Minibinder variants against Plasmodium bis(5'-nucleosyl)-tetraphosphatase [asymmetrical]

Target, the Plasmodium enzyme: MKINIIKAFGILLCRLKKYNPVTTGDINKFEFLFLKASYADKHWTPPKGLHENNESGLETAVRETLEETGINKDKYKLLNYQKTLKYNVKDKPKETTYYLAMLLNNEENVILSDEHTDYKWIGSHESDTYNLPESLADLLKEAEEFLNKEQL

Starting binder: DNIVYLKDGGYIDYDEFKAAFAKYYRKNYDPNFDPDTQGDVSLDEFEAFFLRYAEEQRKKQGAKPASPSILKSLKRLARKLWAAMFYGNYV

This is the structural model for those sequences.
């Protein structure tokens, strides 16, 4: 029996934290862009959404990032890491695929659409503060492992 | 509490919209419809209802008739609400 799976795609957009010299031994160098939904349970997620027309997953992720944050793809560099998160909603399977990217200019402005009321640059150690589900918390740690191994 | 403020003026109360859509859907398609447990809802039908609902709310709230750019924004919002309502928004 074929099960219809709803698929969303997003960009896990990363930047380097502004360094405070007083902070020593801190390995949390990276922050990731999260948006707070304006409706429903007001969850924090990276920019993401469902594909349209004949888009690829990456094309969807790029479009949704532009729509939800105003950040064009020429402002970031896609990295060779992605992860598909799988879960069920009302007993229906859903997948969200995130493509890791590095912001080229840390001072890039975020311009929210009506779907979100706030944005934050979140470190992996802040997952509990923003009530991120385990899968998103794990994604941040895995993305940091990838970034550290690439010595970016 | 669950208010979506529109950048061109006006707002949508998500909980009121959800109730209005459920009432509409029960009348026209499935009298037993429950949006908290069911998600077999056409995006096209949902979008059409949302656009009518949103324009009615904006008019009551003193907003100008939607321009083409505002209409595009409302269509995008409709798709997001449909996904969140029936497929979740936590991941």
């Amino acid at each position: 029996m074929k099960i219809n799976i709803i698929k969303a795609f997003g960009i896990l957009l990363c930047r380097l934290k502004k360094y405070n010299p007083v902070t020593t031994g801190d390995i949390n160098k990276f922050e990731f862009l999260f948006l707070k939904a304006s409706y429903a349970d007001k969850h924090w997620t990276p920019p993401k959404g469902l594909h349209e027309n004949n888009e690829s997953g990456l094309e969807t992720a790029v479009r949704e990032t532009l729509e939800e944050t105003g950040i064009n793809k020429d402002k970031y560099k896609l990295l060779n890491y992605q992860k598909t998160l799988k879960y069920n909603v009302k007993d229906k399977p859903k997948e969200t695929t995130y493509y890791l990217a590095m912001l080229l200019n840390n001072e890039e402005n975020v311009i929210l659409s009506d779907e979100h009321t706030d944005y934050k640059w979140i470190g992996s150690h802040e997952s509990d503060t923003y009530n991120l589900p385990e899968s998103l918390a794990d994604l941040l740690k895995e993305a940091e492992e990838f970034l550290n191994k690439e010595q970016l | 509490d669950n208010i979506v403020y529109l950048k061109d003026g006006g707002y949508i109360d998500y909980d009121e919209f959800k109730a209005a859509f459920a009432k509409y859907y029960r009348k026209n398609y499935d009298p037993n419809f429950d949006p908290d447990t069911q998600g077999d809802v056409s995006l096209d039908e949902f979008e059409a209802f949302f656009l009518r609902y949103a324009e009615e709310q904006r008019k009551k709230q003193g907003a100008k008739p939607a321009s083409p750019s505002i209409l595009k924004s409302l269509k995008r919002l409709a798709r997001k609400l449909w996904a969140a309502m029936f497929y979740g928004n936590y991941v």

All structures and outcomes below were predicted by a model rather than measured, and real binding may differ.

1. The first trial applied Asn2→Tyr/Asn89→Gln to the binder's loops. Asn2 had rested on target Tyr39 and hydrogen-bonded to the backbone of target Ala40, while Asn89 had hydrogen-bonded to target Lys48. Predicted affinity was much lower than for the starting design, which remained the running best. Tyr2 lay against target Ala40 and Lys42, Gln89 lay against target His43, and both hydrogen bonds were gone. Short polar side chains probably suited these sites better, although the loss could not be assigned to either mutation.

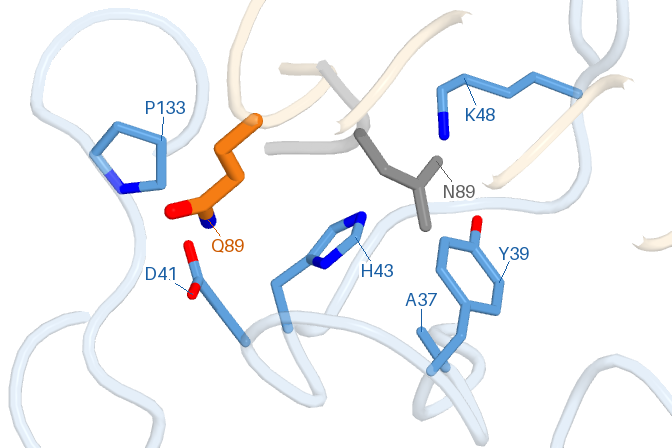
Asn89→Gln near target Tyr39, His43 and Lys48, with the old side chain gray, the new one orange and target residues blue. Each close-up shows one of several predicted models, with close polar atoms joined by dashes; the text counts only contacts that most of the models share.

2. Phe86→Gly removed a ring from the binder's third helix, where it had only grazed target Val89 and Lys90. The modelled interaction became far weaker, and the mutation was dropped. The binder shifted on the target, losing the contact of its Tyr87 with target Ile6 and the hydrogen bond from its Asn89 to target Lys48. Glycine favors helices poorly, so the phenylalanine may have mattered more for local structure than for direct contact.

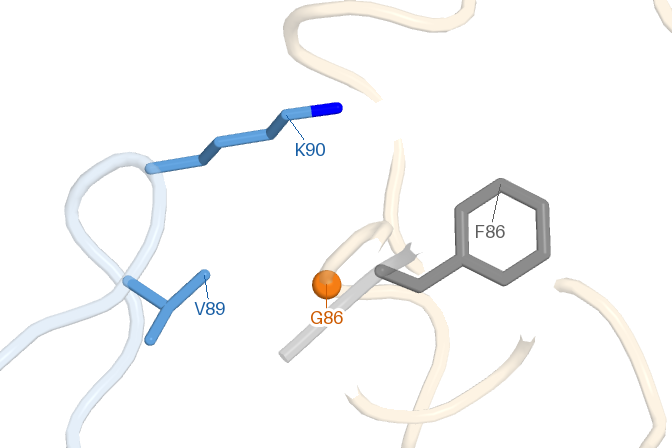
Phe86→Gly beside target Val89 and Lys90.

3. Asp1→Tyr/Asn89→Leu replaced two polar loop residues of the binder. Asp1 had made a backbone hydrogen bond to target Lys42, and Asn89 had bonded to target Lys48. The pair lowered predicted affinity and was set aside. Tyr1 found no lasting partner, and Leu89 made backbone hydrogen bonds to target His43 and Lys48. Nearby, binder Gly88 lost its bond to target Lys94, and binder Tyr90 left target Tyr87 and Val89. Leucine may have rearranged this loop, but its effect was not isolated.

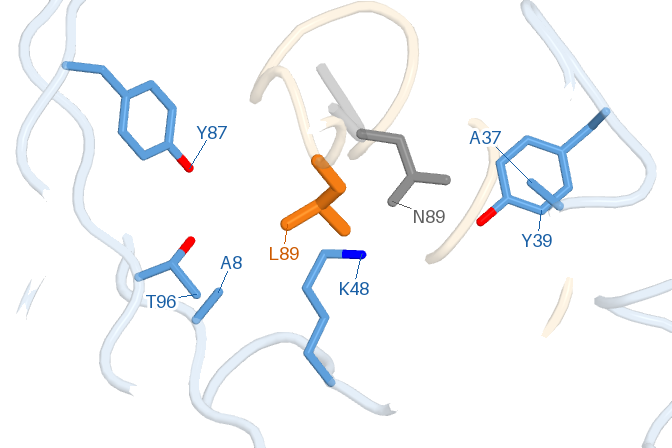
Asn89→Leu among target residues including Ala37, Tyr39 and Lys48.

4. In the binder's first strand, Leu6→His altered a residue that had only brushed target Asp114. Predicted affinity stayed about the same, and leucine was retained. His6 made a backbone hydrogen bond to that aspartate, while binder Asn2 replaced Asp1 as the partner of target Lys42. These adjustments apparently brought little net benefit.

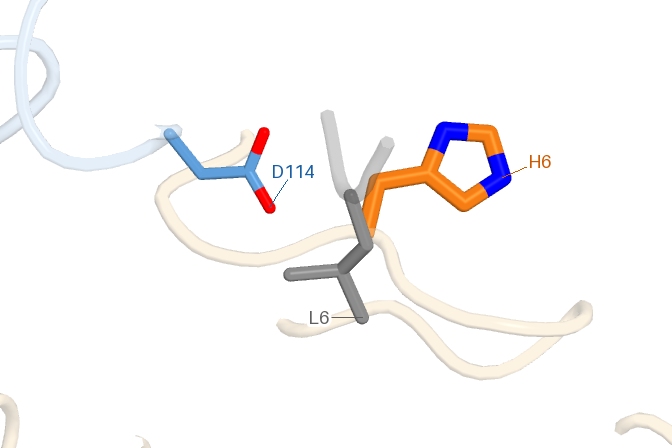
Leu6→His beside target Asp114.

5. Leu81→Phe changed a residue of the binder's third helix that had leaned on target Tyr39. The modelled interaction got stronger, making this variant the running best. Phe81 kept the same partner, and binder Asn2 gained contact with target Ala40. A broad aromatic side chain plausibly covered the tyrosine ring better than branched leucine had.

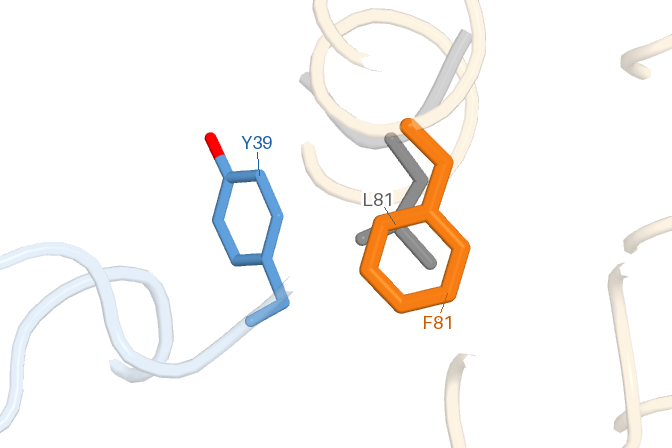
Leu81→Phe beside target Tyr39.

6. In the same helix, Arg79→Tyr replaced a binder residue that had formed a salt bridge with target Glu52. Predicted affinity fell steeply, so arginine stayed. Tyr79 lay against target Leu50 and hydrogen-bonded to its backbone, but the salt bridge was lost, as was the contact of binder Trp82 with target Ile6. New salt bridges from binder Arg76 to target Glu64 and Glu68 did not compensate, suggesting that a positive charge was valuable at position 79 itself.

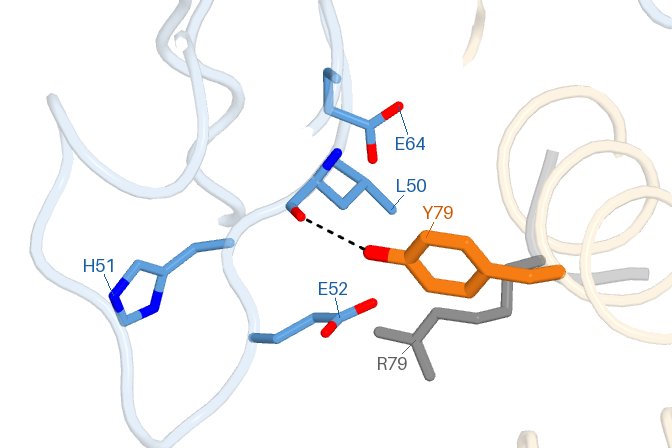
Arg79→Tyr with target Leu50, His51, Glu52 and Glu64.

7. Asn89→His put a ring in place of the binder amide that had hydrogen-bonded to target Lys48. The result was a weaker modelled interaction, and the running best stood. His89 touched target Ala37 instead of bonding to the lysine, and neighboring binder Tyr90 parted from target Tyr87 and Pro133. The ring was probably too bulky to preserve the loop's arrangement.

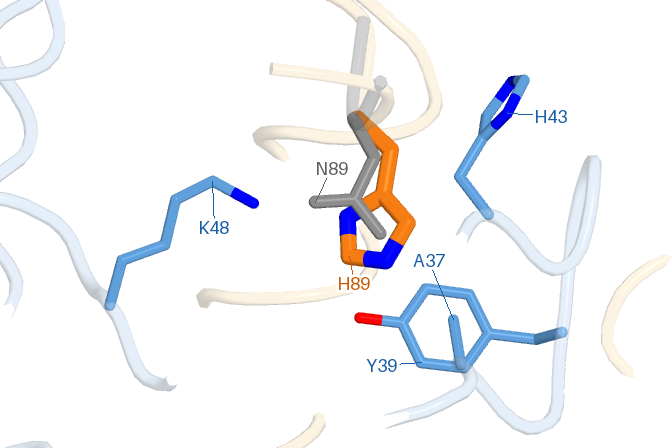
Asn89→His with target Ala37, Tyr39, His43 and Lys48.

8. Asn89→Asp gave the same binder residue, the partner of target Lys48, a negative charge with little change in size. Predicted affinity was essentially unchanged, and the running best kept asparagine. Asp89 formed a salt bridge with target Lys48 and a hydrogen bond to target Tyr39, while binder Lys80 lost its salt bridge with target Glu64. The gains and the loss may have offset each other.

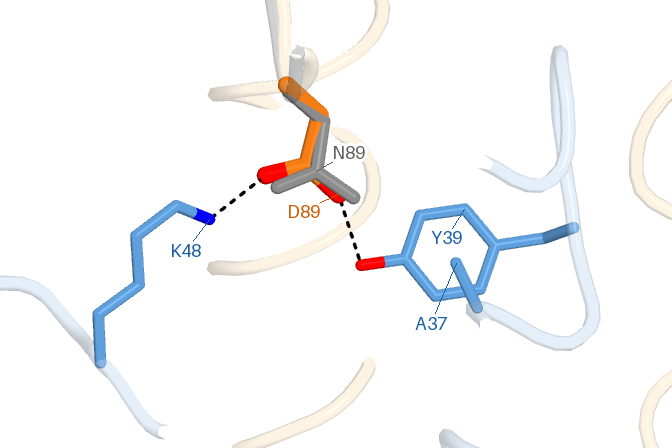
Asn89→Asp with target Ala37, Tyr39 and Lys48.

9. Phe81→Leu/Tyr87→Leu removed two rings from the binder's third helix. The first had contacted target Tyr39, and the second target Ile6 and Lys92. The modelled interaction weakened greatly, and both rings were retained. Leu81 still met target Tyr39 and Leu87 touched target Ile6 and Lys94, but binder Tyr90 lost contact with target Tyr87 and Pro133. Undoing trial 5 probably explained part of the decline. Its size suggested that the binder's Tyr87 also mattered, though that mutation was never tested alone.

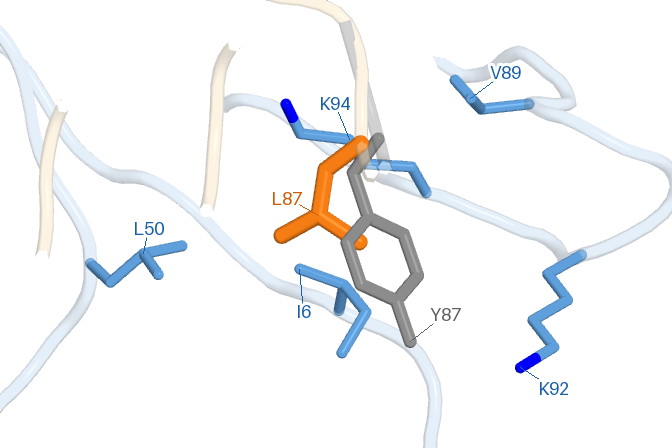
Tyr87→Leu among target Ile6, Leu50, Val89, Lys92 and Lys94.

10. Lys7→His/Tyr90→Arg altered two binder loops. Lys7 had scarcely reached target Asp114, whereas Tyr90 had nestled against target His43, Tyr87, Val89 and Pro133. Predicted affinity was higher, and both mutations entered the running best. His7 hydrogen-bonded to target Asp114, Arg90 retained the contacts with target His43 and Pro133, and binder Arg76 gained salt bridges with target Glu64 and Glu68 while nearing the like charge of target Arg63. Better pairing with acidic residues may have helped, but neither mutation could be credited separately.

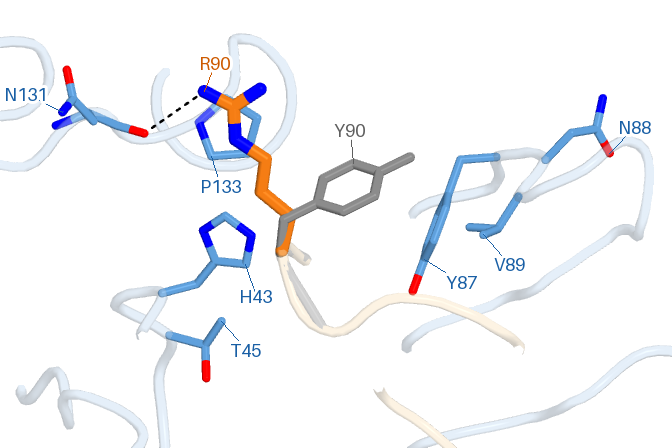
Tyr90→Arg among target residues including His43, Tyr87, Val89 and Pro133.

11. Asn2→Gln lengthened a binder loop residue that had touched target Tyr39 and Ala40 and hydrogen-bonded to the latter's backbone. This weakened the modelled interaction and was not carried forward. Gln2 made the same contacts, so they did not explain the difference. One possibility was the greater cost of holding a more flexible side chain in place.

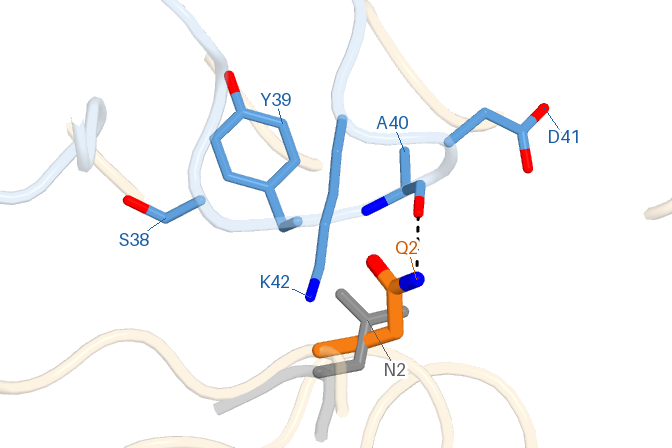
Asn2→Gln beside the target stretch from Ser38 to Lys42.

12. Arg90→Ser shortened the binder side chain that had lain along target His43 and Pro133. Little changed in predicted affinity, and arginine remained. Ser90 kept only the histidine contact. Neither length nor positive charge therefore seemed essential here, which suggested that the gain in trial 10 owed more to His7 or to the removal of tyrosine than to arginine itself.

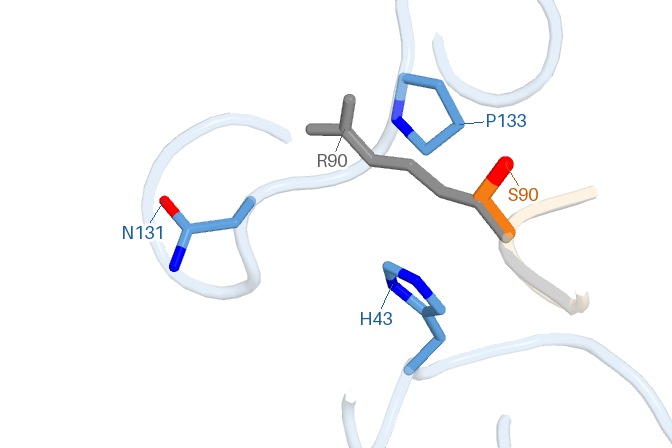
Arg90→Ser with target His43, Asn131 and Pro133.

13. Leu6→Phe enlarged a binder strand residue that by now rested against target Asp114. Predicted affinity dropped, and leucine was kept. Phe6 still touched the aspartate, but binder Val4 lost contact with target Ser38, and binder Lys80 with target Tyr39. Since histidine had been tolerated in an earlier background, the larger, wholly nonpolar ring may have been a poorer fit beside this acidic loop.

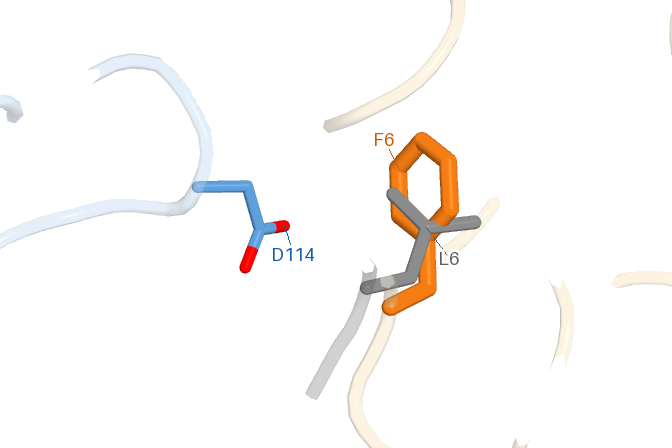
Leu6→Phe beside target Asp114.

14. Asn89→Asp was tried again, now in a binder carrying His7 and Arg90, where Asn89 still hydrogen-bonded to target Lys48. The modelled interaction grew stronger, and the variant became the running best. Asp89 only skimmed target Lys48 and nearby residues, so its own contacts did not explain the gain. Elsewhere, binder Asn2 bonded to target Lys42, and binder His7 and Leu77 settled against target Asp114 and Glu115, respectively. The contrast with trial 8 suggested a dependence on context, perhaps on the adjacent positive charge of binder Arg90.

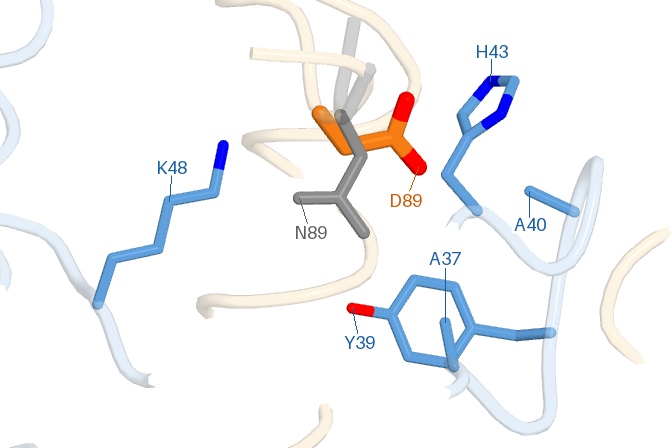
Asn89→Asp with target Ala37, Tyr39, Ala40, His43 and Lys48.

15. Ala83→Val added bulk in the binder's third helix, where alanine had lightly touched target Leu50. Predicted affinity held roughly level, and the mutation was not adopted. Val83 pressed against target Leu50 and Lys94, but binder Leu43 left target Ile6, and hydrogen bonds from binder Gln38 to target Lys90 and from binder Arg79 to target His51 disappeared. Closer local packing was apparently balanced by losses elsewhere.

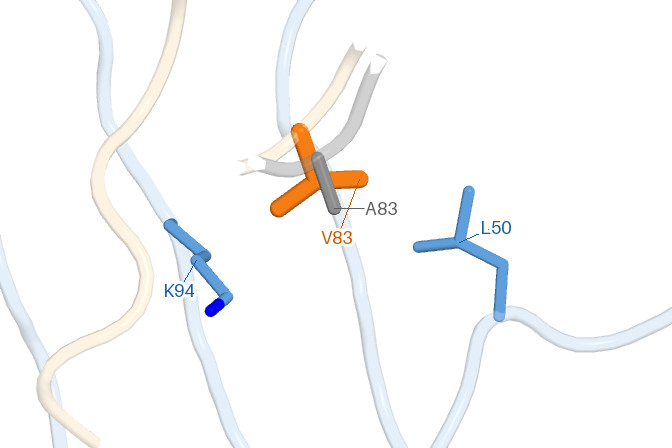
Ala83→Val with target Leu50 and Lys94.

16. Tyr5→Arg placed a positive charge in the binder's first strand, at a position in marginal contact with target Asp114. The modelled interaction was about as strong as before, and tyrosine stayed. Arg5 formed no salt bridge, probably because it was poorly placed to engage the carboxylate.

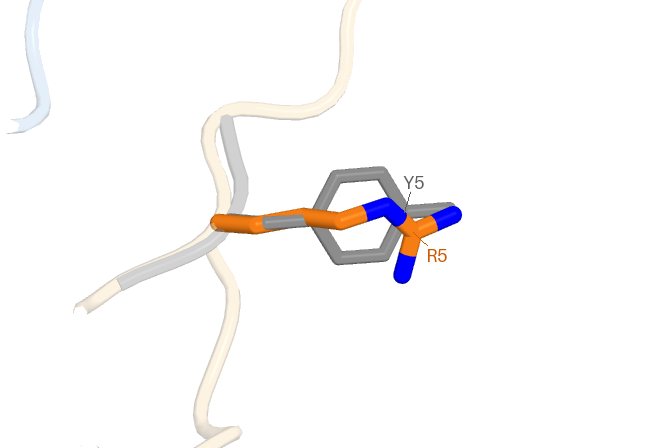
Tyr5→Arg, with no target residue near enough to be drawn.

17. Ile3→Val trimmed a residue of the same binder strand that had made only glancing contact with target Ser38. No appreciable change in predicted affinity followed, and the running best stood. Val3 was equally peripheral, so the missing carbon had presumably contributed little.

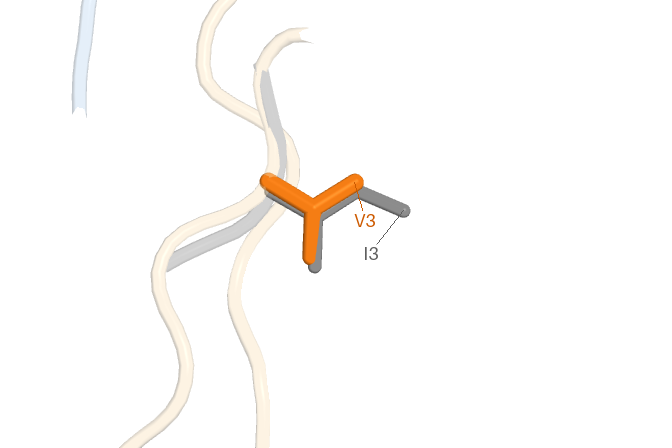
Ile3→Val, with no target residue close enough to appear.

The best design overall came from trial 14 and carried Lys7→His/Leu81→Phe/Asn89→Asp/Tyr90→Arg. Its predicted affinity was much higher than that of the starting binder, and its interface was modelled with confidence.

Final binder: DNIVYLHDGGYIDYDEFKAAFAKYYRKNYDPNFDPDTQGDVSLDEFEAFFLRYAEEQRKKQGAKPASPSILKSLKRLARKFWAAMFYGDRV

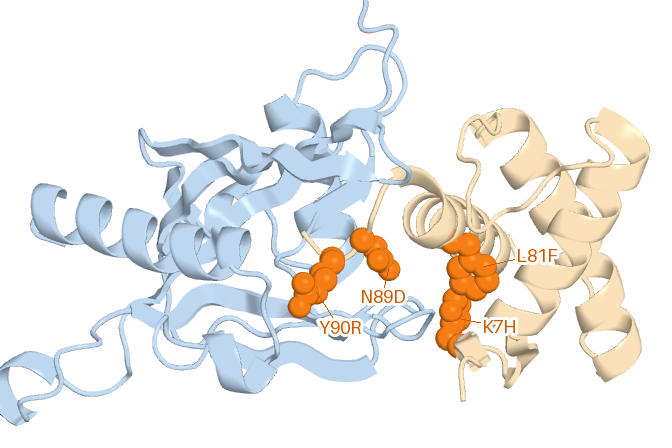
The whole final complex, with the target pale blue, the binder pale orange and side chains that differ from the start as orange spheres.

The predictions favored a binder whose third helix offered both positive charges and aromatic rings. Binder Arg76, Arg79 and Lys80 together paired with target Glu52, Glu64, Glu67, Glu68 and Glu115, although only Arg79 was tested by mutation. Binder Phe81 covered target Tyr39, while binder Trp82 and Tyr87 lay against target Leu50. In the binder's loops, the predictions favored short polar residues: asparagine at position 2, beside target Ala40, and aspartate at position 89 once His7 and Arg90 were present. Binder His7 supplied a hydrogen bond to target Asp114, and binder positions 3, 5, 83 and 90 tolerated the single mutations tried.

The binder changes to avoid, on these predictions, were tyrosine at 79, glycine at 86, phenylalanine at 6, glutamine at 2 and histidine at 89. Other bulky residues at 2 and 89, and leucine at 87, also looked unfavorable, though they were seen only in paired mutations.